Designing a minibinder against a nucleotidyl transferase domain

A patch rich in loops and charges is a difficult place to put a binder. Its polar groups are already well served by water, and any that a binder buries need a replacement partner. The target here is a polymerase nucleotidyl transferase domain-containing protein from Chromatiaceae, and the binder is a helical protein of 79 residues. All structures and binding effects described here are computed, not measured.

Target sequence: MSATLSIDPQQRELLLTLLRQWLPGTAVWAYGSRVNGTARPNSDLDLVAFAPPTRRQLLPAAREALDESNLPFLVDLHGWDELPARFHDNIRSNYVVLQAVGPPELQRQ

Starting binder: QSPPEAFLRILENIPGIDYKALAAAVEDDDVDEALELVEEIQEDPRFQKKVKQNGGKLQKYVKKFKKALKRRRRRLLLQ

The predicted pose of the binder on its target:
């Protein structure tokens, strides 16, 4: 699977640090324009978190932390179960993994 | 002062930025139009230059403004 996330390396490092801190143990994927190659400099970053019921309460604080960060674009973070079902197939067709739950070698499959 | 009002006052002080349509959309609570207009302002080279000049602080105001509008829109879609 080959997909490119359209953000600067320093922005990526900050993003990953925030996700690790505020959504520990939770898989997070990027999708949308910054993955599809259609992003503009001001485009939002679309994220989905695979938060089980026991972690869904983390989403509001994670959103706030991303909003208050020095990232120059809005991060639009949704839980997988919050998204309408029609979005799921589109996301599965083209995404970048930002945070994984399991070992990295499992991501290759 | 609310985040939308704070942002509009900042825009008022940036030469060459036409904020009047955005201000009208905010006053009318026209969320979709306001989001469309702020994205147009974000693409304006004069706005982009001002963002770079102030160390990114202006961009945080943009994020708060857009977030407030998107929260409003999300609630409308869920009703």

In the starting model, the binder's helix 3 faces the target loop carrying Arg40 and Asn42. Helix 5 lies along target residues Leu66 to Asp76 and also reaches Asp44. Each variant is made from the working design, meaning the best so far, and is compared with it. Its swaps carry forward only if it improves on that design.

Variant 1. Binder Lys64, which forms a salt bridge with target Glu68, goes to Leu. Lys70, which pairs with target Asp44 and Asp76 and rests against Leu74, goes to Trp. The pair is predicted to be strongly deleterious and is dropped. No reliable binding arrangement emerges. Both swaps take a positive charge away from an acidic surface, a plausible cause, though their shares cannot be separated.

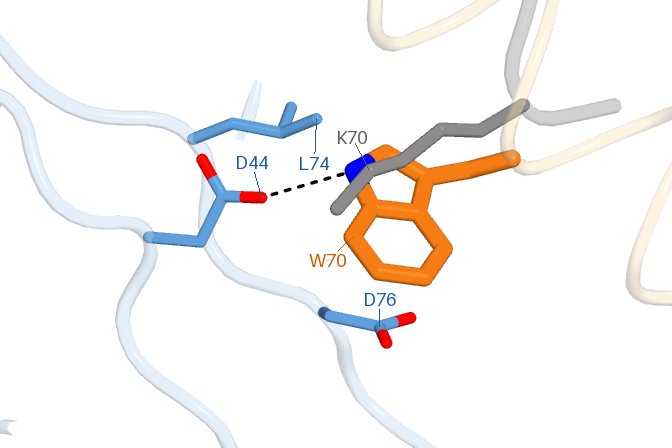
Binder Lys70 to Trp beside target Asp44, Leu74 and Asp76, with the old side chain gray, the new one orange and the target's residues blue. In every panel, a dashed line is a polar contact in that particular model; the text follows the consensus of the predictions, so the two can differ.

Variant 2. The binder swaps are Glu39 to Gln, Glu43 to Val and Lys60 to Gly. Glu39 sits near the like-charged target Asp44, Glu43 lies against and pairs with target Arg40, and Lys60 grazes target residues 68 to 70. This variant is predicted to bind far worse and is set aside. Its placement is too uncertain to read contacts from. Losing the Arg40 salt bridge may matter, and glycine may loosen helix 5.

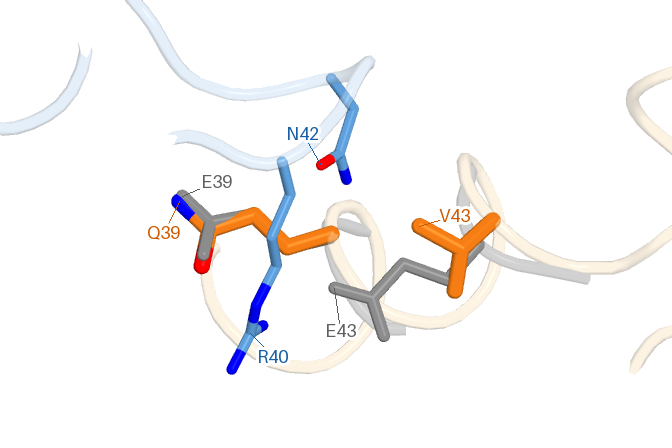
Binder Glu39 to Gln and Glu43 to Val, laid onto the earlier design's pose, with target Arg40 and Asn42.

Variant 3. Binder Glu40, in helix 3, goes to Asp, and binder Asp44, in the following loop, goes to His. Neither old residue has a steady target contact. The predicted effect is positive, and this becomes the working design. Asp40 forms a salt bridge with target Arg40, and binder Lys66 gains a hydrogen bond to the backbone of target Asn42. His44 makes no steady contact. The shorter acid may present its charge better, but neither swap is tested alone.

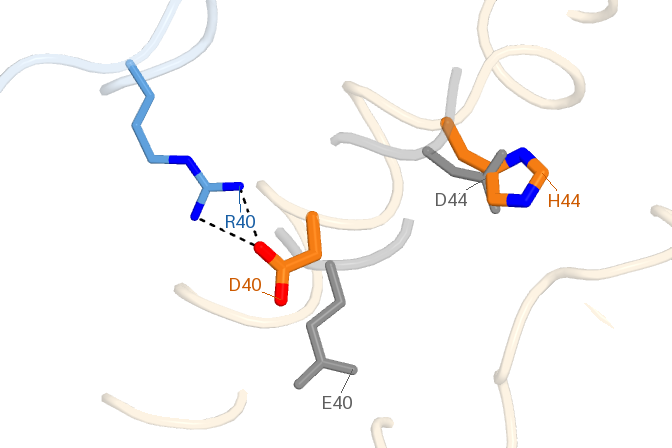
Binder Glu40 to Asp and Asp44 to His, with target Arg40.

Variant 4. Binder Gly56, in helix 5 and without a steady target contact, goes to Gln. The swap is predicted to be neutral, so the working design stands. Gln56 reaches target Asn70, while binder Lys63 stops packing against target Asp67. The gain and the loss may roughly cancel.

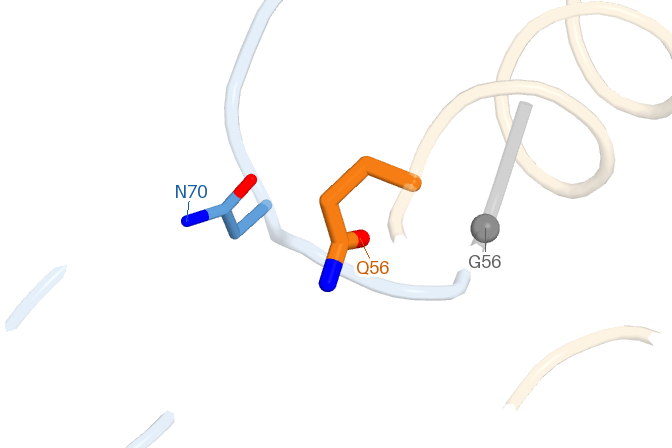
Binder Gly56 to Gln, with target Asn70.

Variant 5. Binder Glu43, a salt-bridge partner of target Arg40, goes to Thr. The change is computed to be unfavorable and is not kept. Thr43 only brushes target Asn42, and binder Lys66 loses its hydrogen bond to that residue's backbone. A short, neutral side chain probably cannot replace an acid that reaches the arginine.

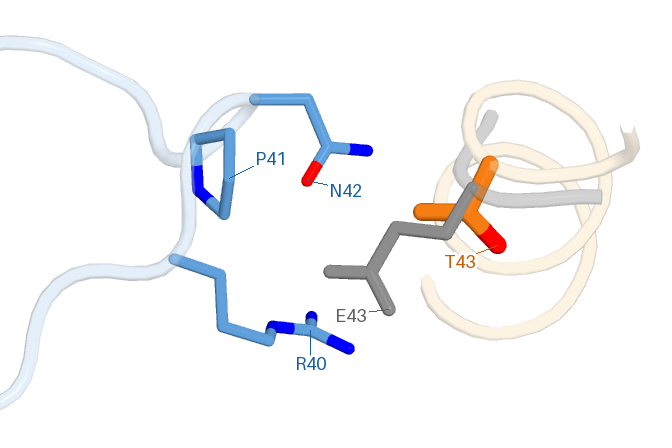
Binder Glu43 to Thr, with target Arg40, Pro41 and Asn42.

Variant 6. Binder Glu43 goes to Trp, Gln59 to Met and Arg74 to Gln. Glu43 pairs with target Arg40, Gln59 lies against target Pro72 and hydrogen-bonds to its backbone, and Arg74 skims target His78. Together the swaps are predicted to be deleterious, and none is retained. The model settles on no dependable complex. Removing the acid at 43 is a reasonable suspect given variant 5, but the other swaps may contribute.

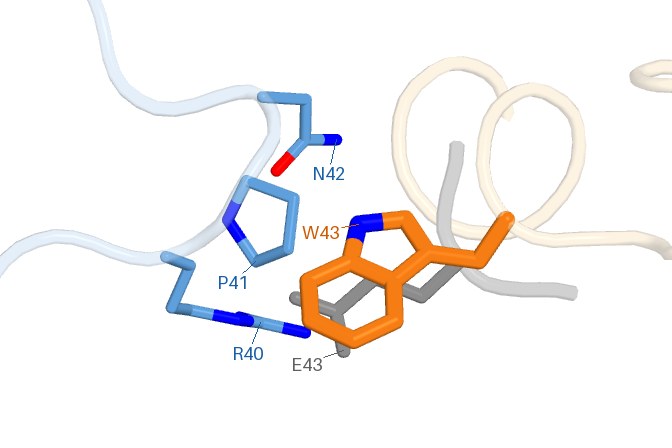
Binder Glu43 to Trp, with target Arg40, Pro41 and Asn42.

Variant 7. Binder Glu36, at the fringe of target Arg40, goes to Gln, and Glu43, paired with that arginine, goes to Arg. The predicted effect is negative, leaving the working design unchanged. Gln36 has no steady contact, and Arg43 lies against target Arg40, positive beside positive. The binder also loses the salt bridge from its Asp40 and the backbone hydrogen bond from Lys66. Repulsion likely unsettles this end of the interface.

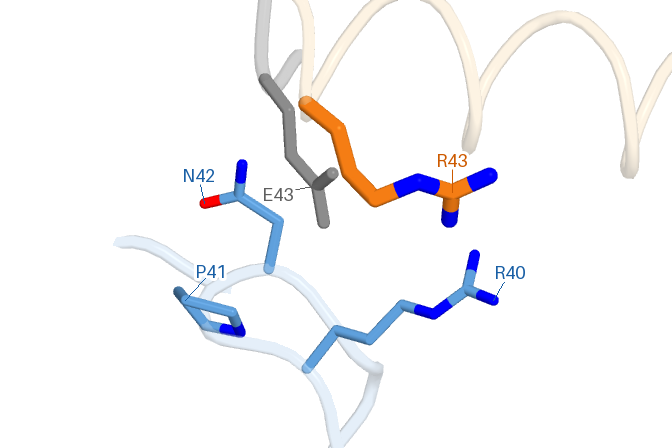
Binder Glu43 to Arg, with target Arg40, Pro41 and Asn42.

Variant 8. Binder Lys60, which touches target Glu68 and hydrogen-bonds to its backbone, goes to Leu, and Lys63 goes to Val. Lys63 donates hydrogen bonds to the backbones of target Asp67, Ser69 and Leu71 while lying against Asp67, Phe73 and Leu74. The result is computed to be highly unfavorable and is discarded. No trustworthy docking remains. Backbone carbonyls clustered at the end of a helix suit a lysine's ammonium group, and neither new side chain can donate a hydrogen bond, which may explain the loss.

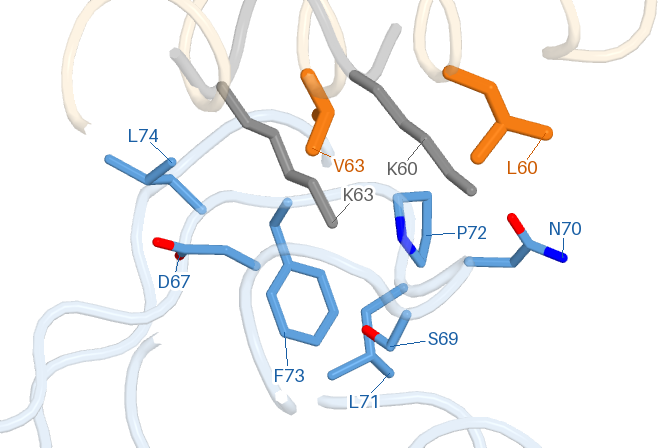
Binder Lys63 to Val and Lys60 to Leu, with target Asp67 and Ser69 through Leu74.

Variant 9. Binder Gly56 goes to Gln, Lys67 to Arg and Leu77 to Ala. Of the old residues, only Lys67 has a steady contact, touching and pairing with target Asp67. This combination is predicted to bind better, and all three swaps carry forward. Arg67 bridges target Asp67 and Asp76, rests on Leu74 and hydrogen-bonds to the backbone of Val75. Gln56 meets target Asn70, and Ala77 makes no steady contact. Since Gln56 alone is predicted to be neutral, the likeliest source of the gain is arginine's broad guanidinium group, which can serve several partners, although that swap is not isolated.

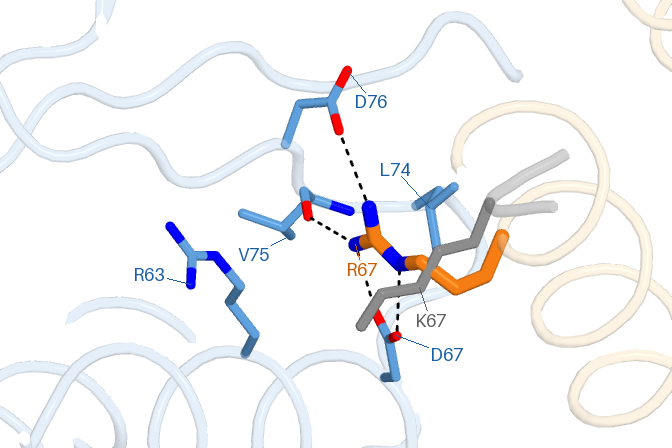
Binder Lys67 to Arg, with target Arg63, Asp67, Leu74, Val75 and Asp76.

Variant 10. Binder Gln59, which now simply rests against target Pro72, goes to Ile. The swap is predicted to be beneficial and joins the working design. Ile59 touches the same proline, so the difference probably lies in the quality of the contact. A branched hydrocarbon suits the nonpolar ring and brings no amide that must be stripped of water.

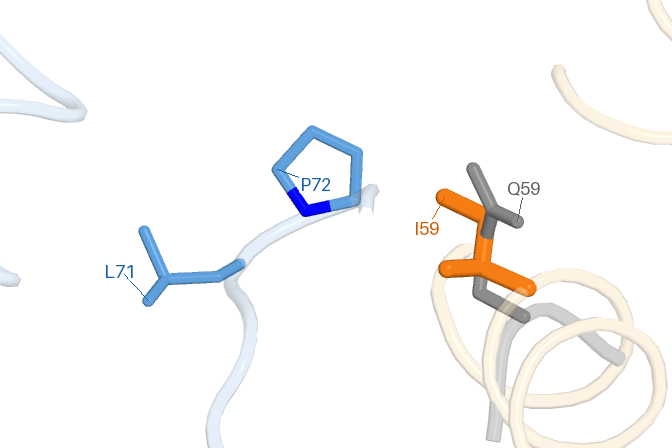
Binder Gln59 to Ile, with target Leu71 and Pro72.

Variant 11. Binder Glu43, still paired with target Arg40, goes to Val, this time alone. The variant is predicted to bind worse, so Glu43 stays. Val43 makes only glancing contact with target Arg40 and Asn42. Binder Glu39 and Asp40 also lose their salt bridges to the arginine, and Lys66 loses its hydrogen bond to target Asn42. A new bridge from binder Lys64 to target Glu68 does not compensate. Glu43 seems to help hold the target loop where its neighbors can reach it.

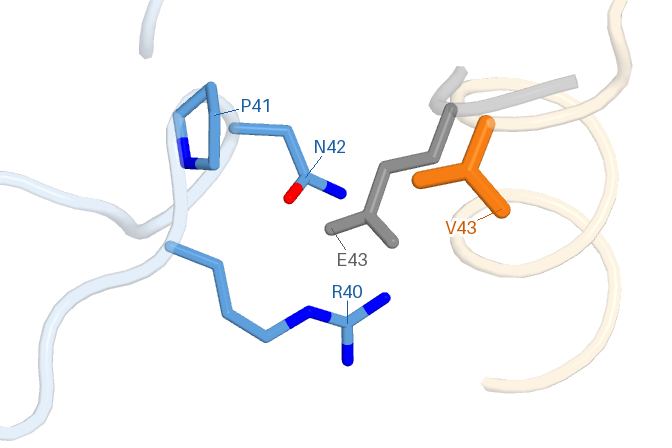
Binder Glu43 to Val, with target Arg40, Pro41 and Asn42.

Variant 12. Binder Glu39 goes to Tyr, Lys63 to Asp and Lys66 to Tyr. Glu39 pairs with target Arg40 but lies near target Asp44, and Lys63 binds the target backbone at Leu66, Asp67, Ser69 and Leu71. Lys66 engages target Asn42, Asp44 and Leu74. The predicted effect is strongly negative, and the swaps are abandoned. The binder's position becomes unresolved. An acid facing backbone carbonyls and the lost Lys66 salt bridge could each be responsible.

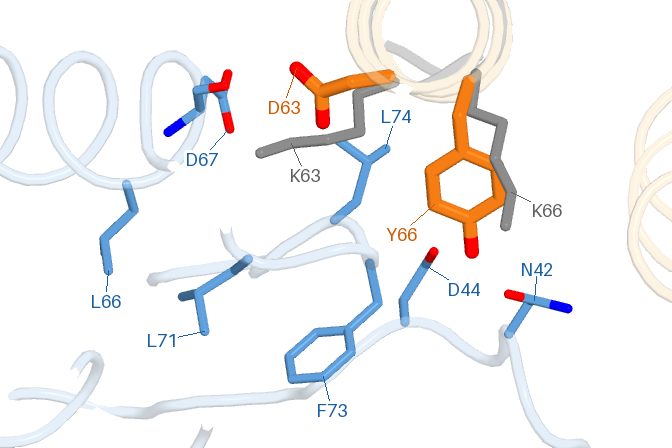
Binder Lys63 to Asp and Lys66 to Tyr, laid onto the earlier design's pose, with target residues including Asn42, Asp44, Asp67 and Leu74.

Variant 13. Binder Val38, which has no steady target contact, goes to Thr. Glu39, between the opposite charges of target Arg40 and Asp44, goes to Leu. The pair is computed to be favorable and is adopted. Leu39 nestles against target Arg40 and Asn42, while Thr38 stays out of steady contact. Trading a salt bridge for packing may pay here because it also removes repulsion from target Asp44, though a contribution from Thr38 cannot be excluded.

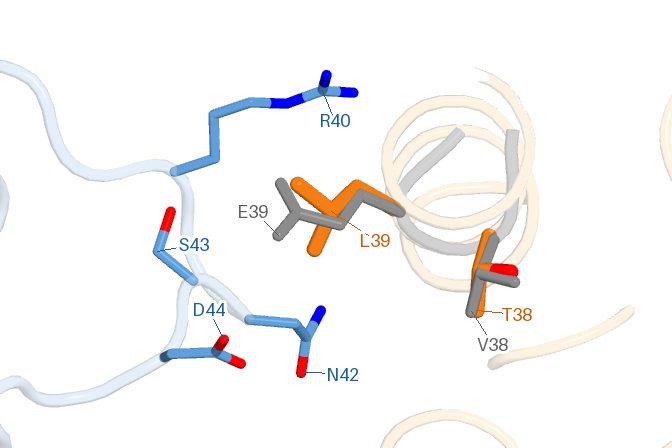
Binder Glu39 to Leu and Val38 to Thr, with target Arg40, Asn42, Ser43 and Asp44.

Variant 14. Along helix 5, binder Lys60 goes to Asn, Lys64 to Arg and Arg71 to Asp. Lys60 hydrogen-bonds to the backbone of target Glu68, and the other two have no steady contact. These swaps are predicted to be beneficial, giving a new working design. Asn60 just grazes target Ser69, Arg64 and Asp71 form no lasting contacts, and binder Gln56 gains a hydrogen bond to the backbone of target Leu71. The helix may sit a little differently, but the contacts do not clearly explain the gain.

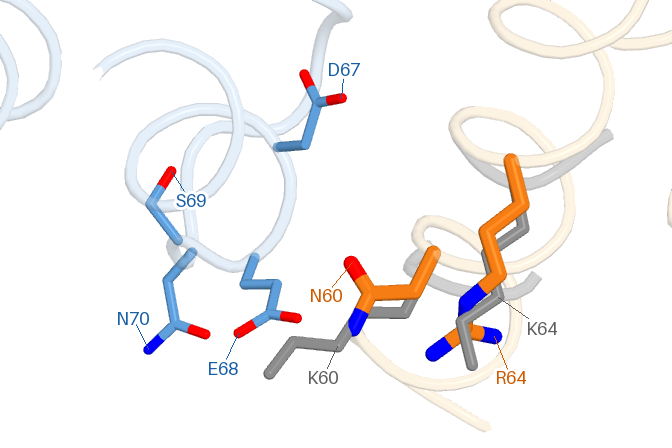
Binder Lys60 to Asn and Lys64 to Arg, with target Asp67, Glu68, Ser69 and Asn70.

Variant 15. Binder Leu39 goes to Met, Ile59 to Leu and Lys66 to Glu. Leu39 touches target Arg40 and Asn42, Ile59 touches target Pro72, and Lys66 binds target Asp44 and the Asn42 backbone. The variant is predicted to bind much worse and is not taken up. Met39 keeps only the arginine contact, and Leu59 still meets the proline. Glu66 touches target Leu74 but puts a negative charge beside target Asp44. That reversal is the likeliest cause, as the other swaps are conservative.

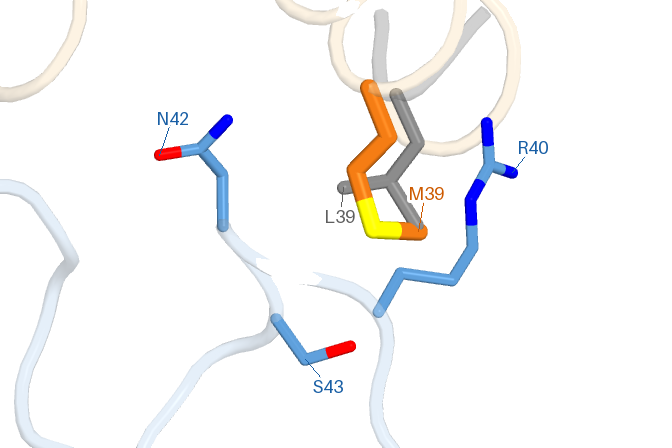
Binder Leu39 to Met, with target Arg40, Asn42 and Ser43.

Variant 16. Binder Lys63 goes to Glu. The lysine bonds to the backbones of target Asp67, Ser69 and Leu71 and lies against Asp67, Phe73 and Leu74. This single swap is predicted to be severely deleterious, and Lys63 remains. No credible complex is modelled. Glutamate has nearly the reach, but its carboxylate cannot donate hydrogen bonds and should repel the carbonyl oxygens.

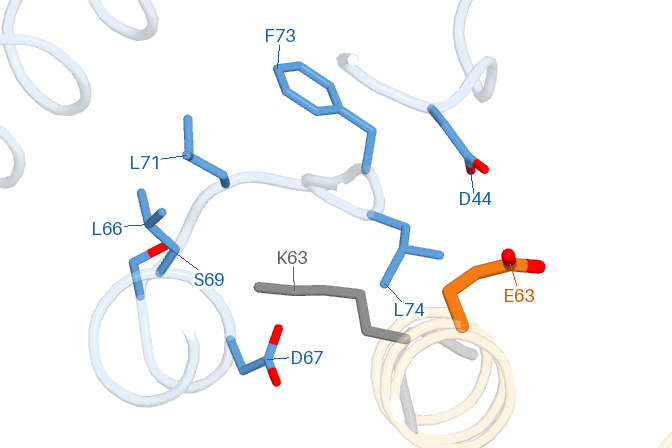
Binder Lys63 to Glu, with target residues including Asp67, Ser69, Leu71, Phe73 and Leu74.

Variant 17. Binder Leu39 goes to Gln, Asn60 to Asp and Lys63 to Arg. Leu39 rests on target Arg40 and Asn42, Asn60 skims target Ser69, and Lys63 occupies its cluster of target carbonyls. The set is computed to be very unfavorable and is left behind. The binding mode is uncertain. Arginine keeps the charge, but its flat, wide tip may not fit where a compact ammonium group does. The accompanying swaps leave that inference open.

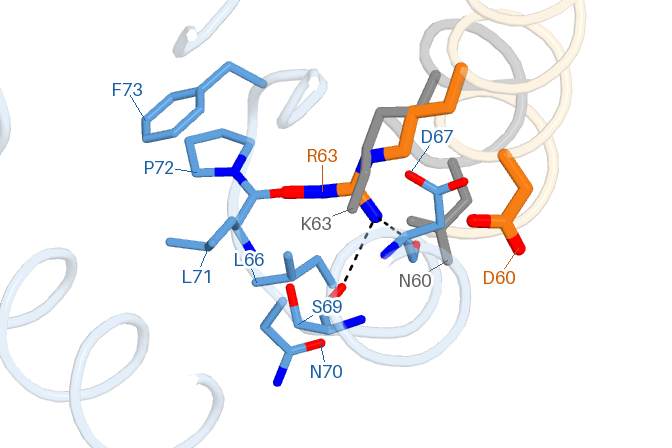
Binder Lys63 to Arg and Asn60 to Asp, with target Leu66, Asp67 and Ser69 through Phe73.

Variant 18. Binder Glu36, now paired with target Arg40, goes to Tyr. Lys66, bound to target Asp44 and the Asn42 backbone, goes to Thr. The predicted effect is negative, and the working design holds. Tyr36 hardly reaches the arginine, Thr66 contacts only target Leu74, and binder Gln56 loses its hydrogen bond to target Leu71. Giving up a salt bridge at each position probably costs more than the packing returns.

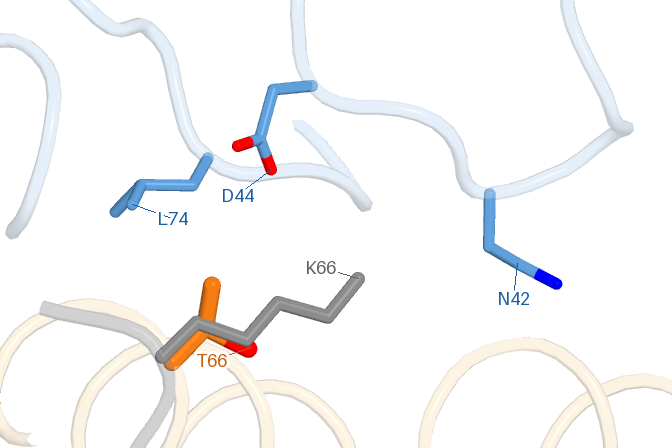
Binder Lys66 to Thr, with target Asn42, Asp44 and Leu74.

Variant 19. Binder Glu36 goes to Arg, Lys63 to Arg and Arg67 to Ile. Glu36 pairs with target Arg40, Lys63 binds the target carbonyl cluster, and Arg67 engages target Asp67, Leu74, Val75 and Asp76. This variant is predicted to bind far worse and is rejected. No well-defined complex results. Each swap disturbs a charged contact, so none can be singled out.

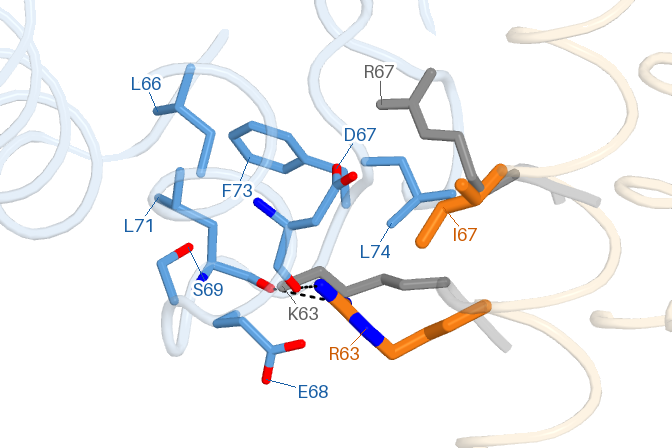
Binder Lys63 to Arg and Arg67 to Ile, with target residues including Asp67, Ser69, Leu71, Phe73 and Leu74.

The best design overall is variant 14, which accumulates the swaps of variants 3, 9, 10, 13 and 14. It is predicted to bind far better than the starting design, with a confidently modelled interface.

Final binder: QSPPEAFLRILENIPGIDYKALAAAVEDDDVDEALELTLDIQEHPRFQKKVKQNGQKLINYVKRFKRALKDRRRRLALQ

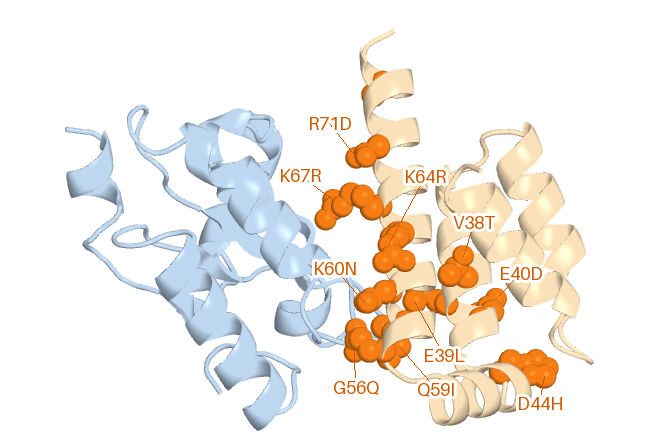
The whole final complex, with the target pale blue, the binder pale orange and side chains that differ from the start as orange spheres.

On helix 5, the predictions favor long, positive side chains. Binder Lys63 serves the backbone carbonyls of target Asp67, Ser69 and Leu71, and every variant replacing it, even with arginine, is predicted to bind far worse. Binder Lys66, Arg67 and Lys70 together cover target Asp44, Asp67 and Asp76 and pack around Leu74. Nearby, the predictions favor nonpolar Ile59 against target Pro72. Binder Gln56 meets target Asn70 and Leu71, though it shows no predicted benefit alone.

On helix 3, the favored charge is negative. Binder Glu36, Asp40 and Glu43 surround target Arg40, with the clearest evidence for Glu43. Binder position 39, close to target Asp44, appears better served by leucine than by an acid, and Gln42 adds packing against target Asn42. The predictions argue against acids at binder positions 63 and 66, against a positive charge at 43, and against exchanging the charged residues at 43, 63, 66, 67 and 70 for neutral ones, whether small or bulky.